A binder for this PLAT domain-containing protein faces a mixed surface of strands and loops, where greasy and aromatic side chains lie among hydroxyls and charges. Burying the greasy groups is favorable, but polar groups that lose their water need new partners. Here a 122-residue nanobody was mutated against that surface, each variant being made from the running best. Everything said about binding comes from computed structures and outcomes, not from measurements.

The target sequence: MGKNMFKKILIGMVCLMLFSSSGSASGKFLLNDYSLAVEELSSDGIYKTYSFSYNGSSIGEITSIDLSVRKIQRDKKDNFYFVFAATTGGSGCSEVILVISVTDGQYNLSPSIYFCGGLENAEYIENLDGLYLDGADRSDQKIHYYVNNIGKVKASETEFVENPFF

The starting nanobody: QVQLQESGGGLVQAGGSLRLSCAVSGSTFTFDLMGWYRQAPGKQREFVASINIFGVPSYRDSVKGRFTISRDNAKNTVYLQMNSLKPEDTAVYYCNADTIPLGIRGRFYNYWGQGTQVTVSS

The two are predicted to dock like this:
């Protein structure tokens, strides 16, 4: 009879209000008629293996020290953007960012995006039609990434003021 | 087997230049982050420079403006151009490469080379 009621309450609705649980990436995110799920499968020492599935079908696994959700964004066109942060350990980088977008019922995976000084901001910008990621390199210099709705990435040392793919 | 092979080290006078190379063999993927670390005798290994898959570099403050990192993804190779070398740059330089491949059974992979000696005489 434990206190596991919170873990059982995720149901088949649009979960924008249910995304308030912080820190943990595990869960099921209901997106209109679609679902994205993240599930911790196993642990091996300090590493944990996380499984990603879309509409019940596996789309990949990741092994990292931790995985958290930094942002979930729905745009006016019913595209969804999920910003996951993986902690890799070691002295290399503090965070690796994984973006999953869902457009027209199809998921898209970005390349891994390294923020060795940490992710500072993840913001959807409607007039750029994409997700803007801002953070720092190992020397605390600013770096900016744009991730479009199909997971393509551009990097810049300055802020994006227009869609870099047009 | 994934192997990282450094080359280009050697002995150089202060103020001189060297270009290090690190070639990756045995990999079916392009690494997300590649870089260089160095270790002088009796000291901890320290970060020198890194470059991500998008070509964005990062540098230790003491080498900014003197060192330039670059990569060639087609050759799976990373380079370190070292200019205006100082005696305090003397160390063994190690290549490092990291990846977390997505969409497949992904795991954090971290690989190191065996190192190449750089000696800067005054």
């Amino acid at each position: 009879m434990g206190k596991n009621m919170f873990k059982k309450i995720l149901i088949g609705m649009v979960c924008l209000m249910l995304f308030s649980s912080s820190g943990s990436a595990s869960g099921k995110f209901l997106l209109n008629d679609y679902s994205l799920a993240v599930e911790e499968l196993s642990s091996d020492g300090i590493y944990k293996t996380y499984s990603f599935s879309y509409n019940g079908s596996s789309i990949g696994e990741i092994t990292s020290i931790d995985l958290s959700v930094r942002k979930i964004q729905r745009d006016k066109k019913d595209n969804f953007y999920f910003v996951f942060a993986a902690t890799t350990g070691g002295s290399g980088c503090s965070e690796v960012i994984l973006v999953i977008s869902v457009t027209d019922g199809q998921y898209n995976l970005s390349p891994s995006i390294y923020f060795c000084g940490g992710l500072e901001n993840a913001e959807y910008i409607e007039n750029l039609d994409g997700l803007y990621l801002d953070g720092a390199d190992r020397s605390d210099q600013k770096i900016h990434y744009y991730v479009n709705n199909i997971g393509k990435v551009k990097a810049s040392e300055t802020e994006f003021v227009e869609n870099p793919f047009f | 087997q994934v192997q990282l092979q450094e080359s280009g080290g050697g002995l150089v006078q202060a103020g001189g230049s060297l270009r290090l190379s690190c070639a990756v063999s045995g990999s079916t993927f392009t690494f997300d982050l590649m870089g260089w670390y160095r270790q002088a005798p009796g000291k901890q290994r320290e970060f020198v420079a890194s470059i991500n898959i998008f070509g964005v570099p990062s540098y230790r403050d003491s080498v900014k403006g003197r060192f330039t990192i670059s990569r060639d993804n087609a050759k799976n190779t990373v380079y370190l151009q070292m200019n205006s070398l100082k005696p305090e740059d003397t160390a063994v330089y190690y290549c490092n490469a990291d990846t977390i491949p997505l969409g497949i059974r992904g795991r954090f992979y971290n690989y190191w080379g065996q190192g190449t000696q750089v000696t800067v005489s005054s």

Numbering runs sequentially along each chain, not by an antibody scheme.

The starting design had no reliably predicted position on the target. With G106->D, in the binder's CDR3, the modelled interaction got weaker. Neither version could be placed with confidence, so contacts cannot explain the difference.

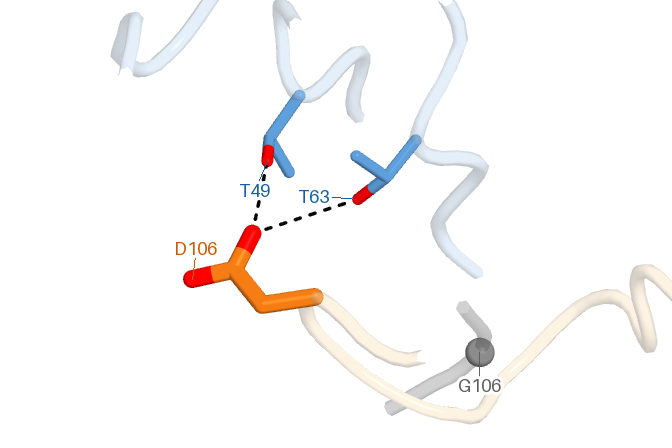
G106->D near target T49 and T63, with the old binder laid onto the new pose; in close-ups the old side chain is gray, the new one orange and target residues blue. In every panel, a dashed line is a polar contact in that particular model; the discussion ignores those that don't recur across predictions.

Pairing L33->Q in CDR1 with D98->S in CDR3 also weakened the modelled interaction. The pose stayed uncertain, leaving no structural explanation, and the starting design remained the running best.

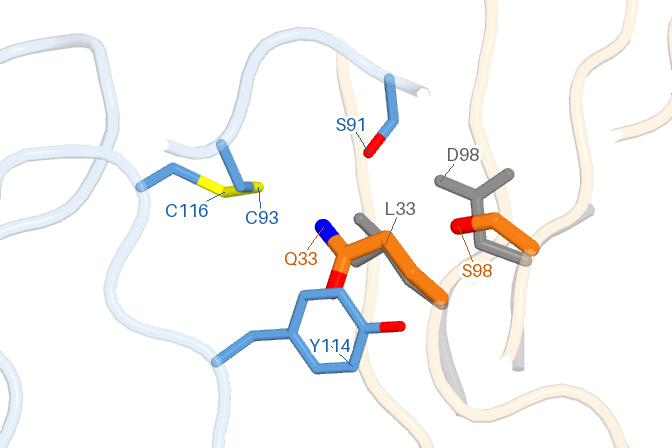
L33->Q and D98->S, with target S91, C93, Y114 and C116.

The CDR3 mutation P101->K made the modelled interaction far stronger, and this variant became the running best. The nanobody now had a defined pose, yet its new lysine only grazed target E61 and S112. Proline restricts the backbone and lacks an amide hydrogen, so removing it may have let the loop take a shape that fits the site.

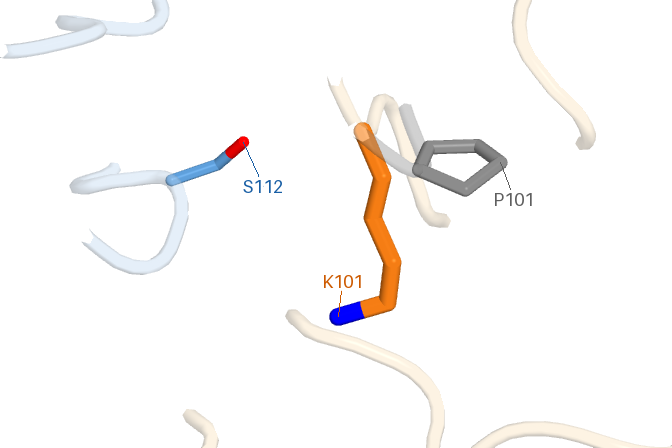
P101->K, with target S112.

On that background, F54->Y in CDR2 and T99->F in CDR3 caused the modelled interface to deteriorate sharply. Binder F54 had rested against target P111, I113, Y145 and V153, while binder T99 had just brushed target Y114. Afterward, no pose was dependable. A hydroxyl may be unwelcome in that largely nonpolar patch, or a ring at 99 may have disturbed CDR3.

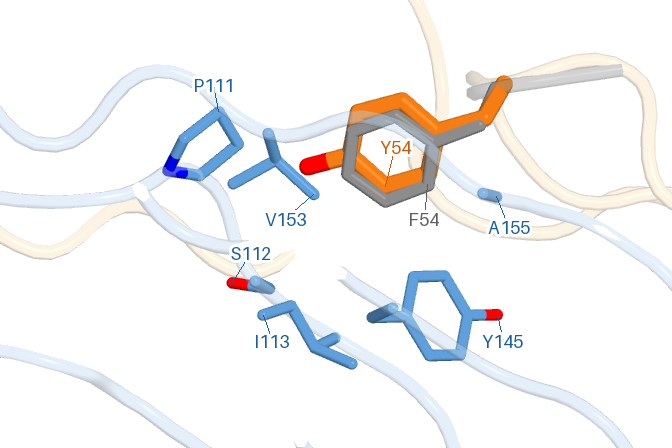
F54->Y, with target P111, S112, I113, Y145, V153 and A155.

A variant with D32->V in CDR1 and N52->Y in CDR2 gave a much weaker modelled interaction. Binder D32 had lain against target Y114, and binder N52 had hydrogen-bonded to target Y145. Replacing both small polar residues left the pose unresolved, though either mutation could have been responsible.

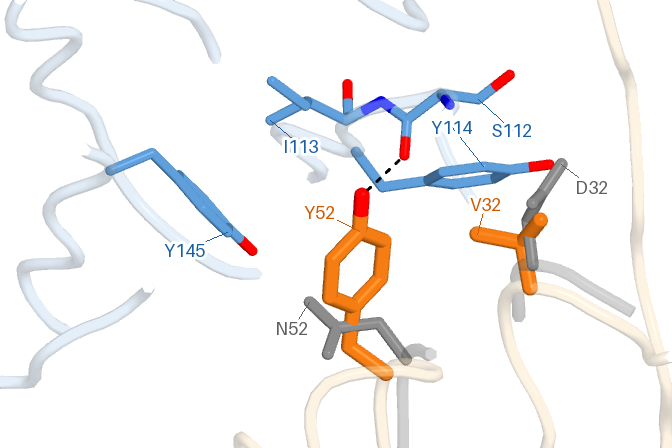
N52->Y and D32->V, with target S112, I113, Y114 and Y145.

When L33->W in CDR1 was combined with N96->W in the framework, the modelled interface deteriorated badly. Binder L33 had leaned on target Y114, and binder N96 had lightly touched target S91. The defined pose was lost, perhaps because there was no room for one or both indole rings.

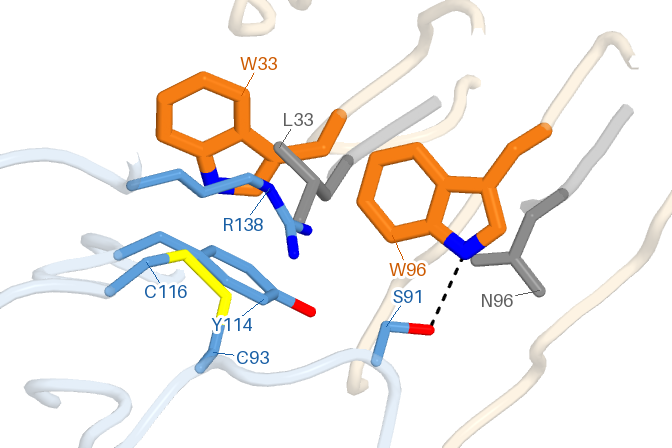
L33->W and N96->W, with target S91, C93, Y114, C116 and R138.

Two CDR2 mutations, N52->F and V56->W, left the modelled interaction far weaker. Before, binder N52 had bonded to target Y145 and binder V56 had sat against target I143; now the nanobody could not be placed reliably. A phenylalanine side chain cannot make that hydrogen bond, and the added bulk may have crowded the loop. The P101->K variant was still the running best.

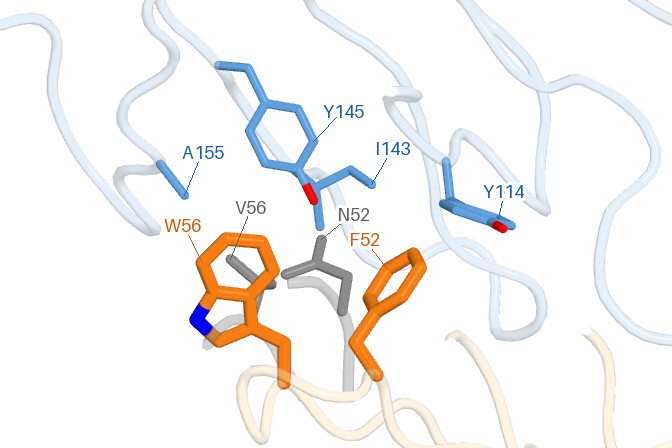
V56->W and N52->F, with target Y114, I143, Y145 and A155.

With N52->D in CDR2 and L102->F in CDR3, the modelled interface improved greatly, and both mutations were carried forward. Aspartate, close to asparagine in size, kept the hydrogen bond to target Y145. Binder F102 retained the leucine's contacts with target F52, G60, E61 and L109 and also reached I59, suggesting that the ring filled this mostly hydrophobic patch more completely.

Elsewhere, binder Y37 gained a hydrogen bond to target R138, binder V56 shifted from target I143 to Y145, and binder F108 left target G90. Neither mutation was tested alone, so the credit cannot be divided.

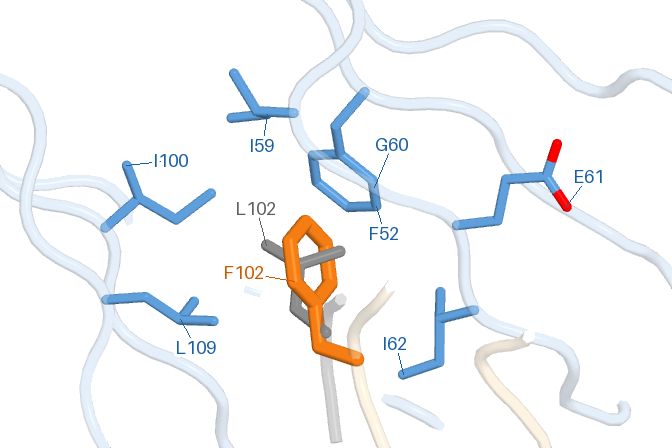
L102->F, with the target's F52, I59, G60, E61, I62, I100 and L109.

Next, F54->V in CDR2 and I100->V in CDR3 made the modelled interaction weaker. Valine at 54 still met target Y145 and V153 but no longer reached P111 or I113. Valine at 100 touched target I62 and S112, giving up the isoleucine's packing against T88 and V96 and its backbone hydrogen bonds to S112 and Y114.

Hydrogen bonds from binder D98 and G106 disappeared too, although new contacts formed, including a bond from binder D32 to target S112. The smaller side chains probably left their patches underfilled.

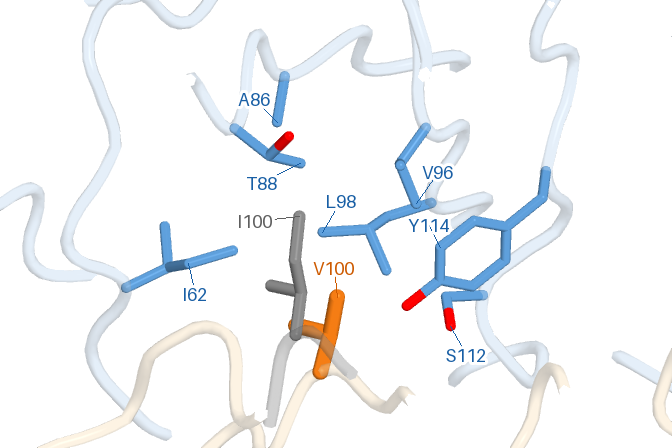
I100->V, with target I62, A86, T88, V96, L98, S112 and Y114.

Combining L33->I in CDR1 with G103->K in CDR3 brought a large deterioration of the modelled interface. Isoleucine still lay against target Y114, as leucine had. Binder G103, however, had made a backbone-to-backbone hydrogen bond with target E61, whereas the lysine merely skimmed G60 and E61. Glycine may permit a backbone shape that lysine disfavors, although the branching change at 33 could also have mattered.

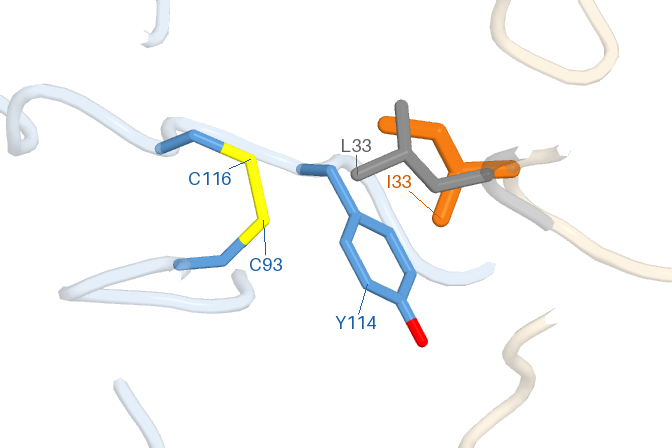
L33->I, with target C93, Y114 and C116.

The CDR3 pair K101->L and G106->L weakened the modelled interaction greatly. Position 101 stayed peripheral, going from light contact with target E61 and I62 to E61 alone. Binder G106 had hydrogen-bonded through its backbone to target T63, while L106 had no consistent partner. That loss seems the likelier cause, and a new contact between binder Y109 and target Y47 did not compensate.

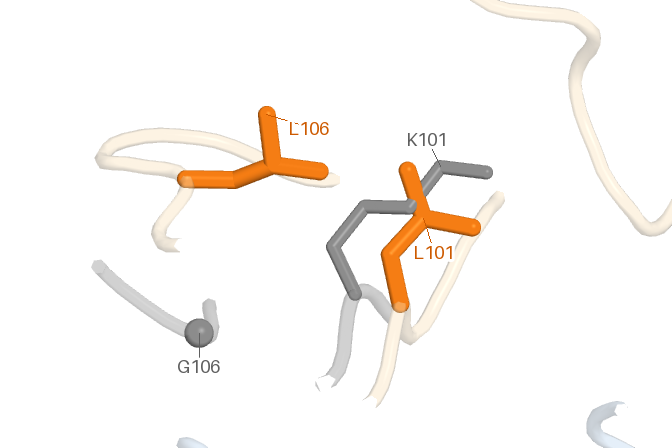
G106->L and K101->L, with the old binder laid onto the new pose and no target residue near enough to draw.

After D98->E and I100->L, both in CDR3, the modelled interaction got stronger, making this variant the running best. Glutamate kept the aspartate's hydrogen bonds to target S91 and Y114 and traded packing against S91 for a bond to its backbone, plausibly through its longer reach. Leucine covered target I62, T88 and V96 as isoleucine had, keeping the backbone bond to S112 but not the one to Y114.

Binder F102 also picked up target I62, and binder F108 regained target G90. The two mutations together may have seated the loop better.

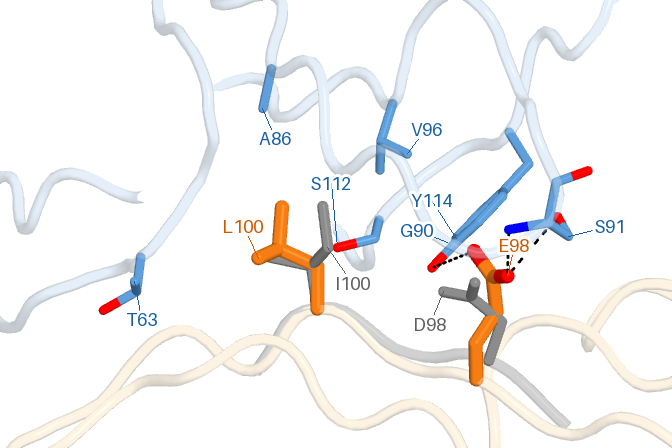
I100->L and D98->E, with target T63, A86, G90, S91, V96, S112 and Y114.

Introducing Y59->W in CDR2 and G106->A in CDR3 left the modelled interface essentially unchanged, and neither was kept. Before and after, binder position 59 bonded to target S139 and position 106 to target T63. Both used their backbones, which may explain the tolerance. An added hydrogen bond from binder D32 to target Y114 brought no evident net gain.

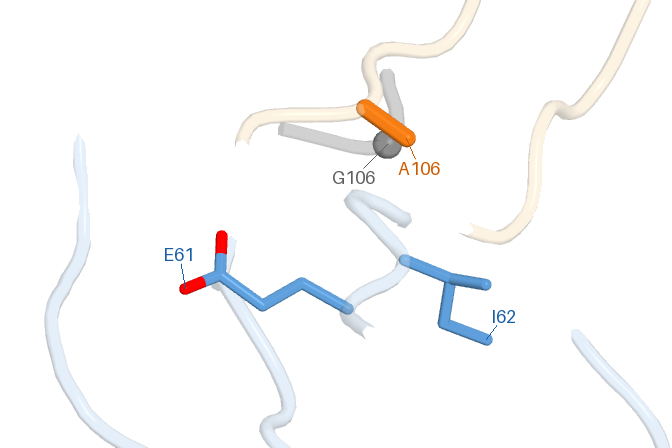
G106->A, with target E61 and I62.

On its own, G106->Y in CDR3 made the modelled interface deteriorate. The backbone hydrogen bond to target T63 gave way to a glancing contact, although binder R107 now rested on that threonine. Alanine had preserved the bond while leucine and tyrosine had not, which suggests that larger side chains displace this stretch of backbone.

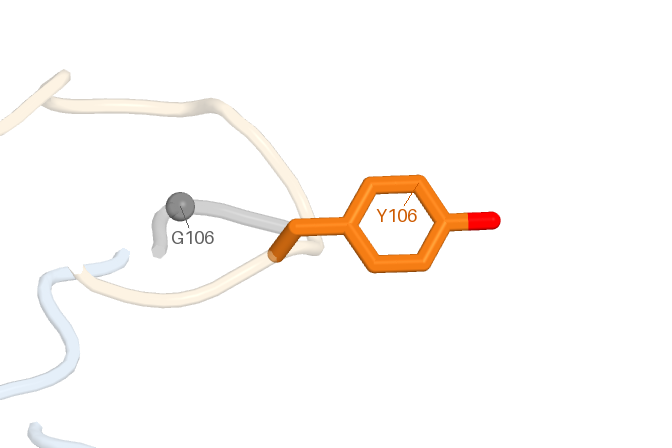
G106->Y, with the old binder overlaid on the new pose and no target residue close enough to show.

With D52->W in CDR2 and K101->F in CDR3, the modelled interaction became much weaker. Phenylalanine at 101 only brushed target E61 and I62, like the lysine. Tryptophan lost the aspartate's hydrogen bond to target Y145, bonded instead to the backbone of S112, and spread over I113, Y114, Y145 and V153.

Meanwhile binder F54 lost its hold on target I113, Y145 and V153, so the tryptophan appears to have pushed its neighbor off the patch. New contacts from binder D32 to target Y114 and from binder V56 to target A155 were not enough to offset the changes.

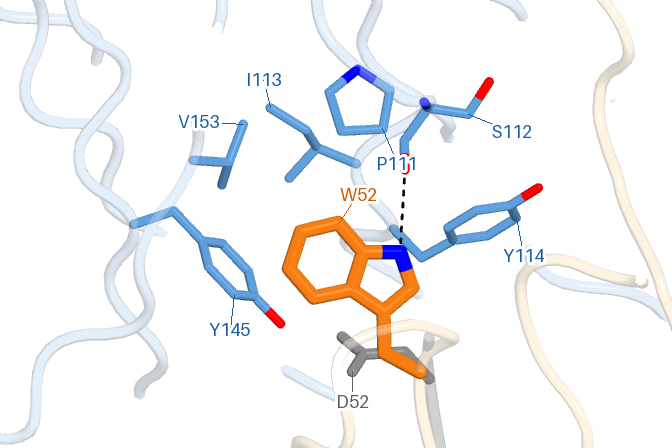
D52->W, with target P111, S112, I113, Y114, Y145 and V153.

The best design overall carried N52->D, D98->E, I100->L, P101->K and L102->F. Its interface was confidently predicted, and its modelled interaction was far stronger than that of the starting nanobody.

Its sequence: QVQLQESGGGLVQAGGSLRLSCAVSGSTFTFDLMGWYRQAPGKQREFVASIDIFGVPSYRDSVKGRFTISRDNAKNTVYLQMNSLKPEDTAVYYCNAETLKFGIRGRFYNYWGQGTQVTVSS

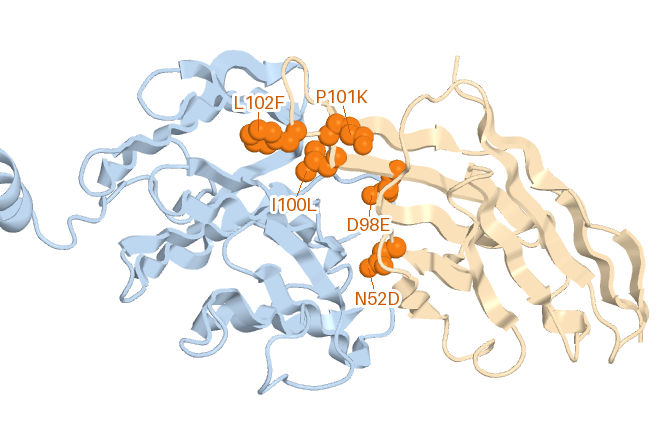
The whole final complex, with the target pale blue, the binder pale orange and the side chains that differ from the start as orange spheres.

For this target, the predictions favor well-fitted hydrophobic side chains at three binder positions: phenylalanine at 54 against target P111, I113, Y145 and V153; leucine at 100 against target I62, T88 and V96; and phenylalanine at 102 against target F52, I59, G60, I62, L98 and L109. Around them, binder D32 and L33 cover target Y114, and binder F108 meets target Y47, T88 and G90.

They also favor polar partners for the target's hydroxyls: a compact residue such as aspartate at binder 52 for target Y145, and glutamate at binder 98 for target S91 and Y114. CDR3 fared best with lysine in place of proline at 101, glycine at 103 and glycine or alanine at 106, with its backbone bonding to target E61 and T63.

The predictions argue against proline at binder 101 and bulk at 106. More tentatively, since these mutations came in pairs, they disfavor aromatic rings at 52, shrinking 54 and 100 to valine, and a long side chain at 103.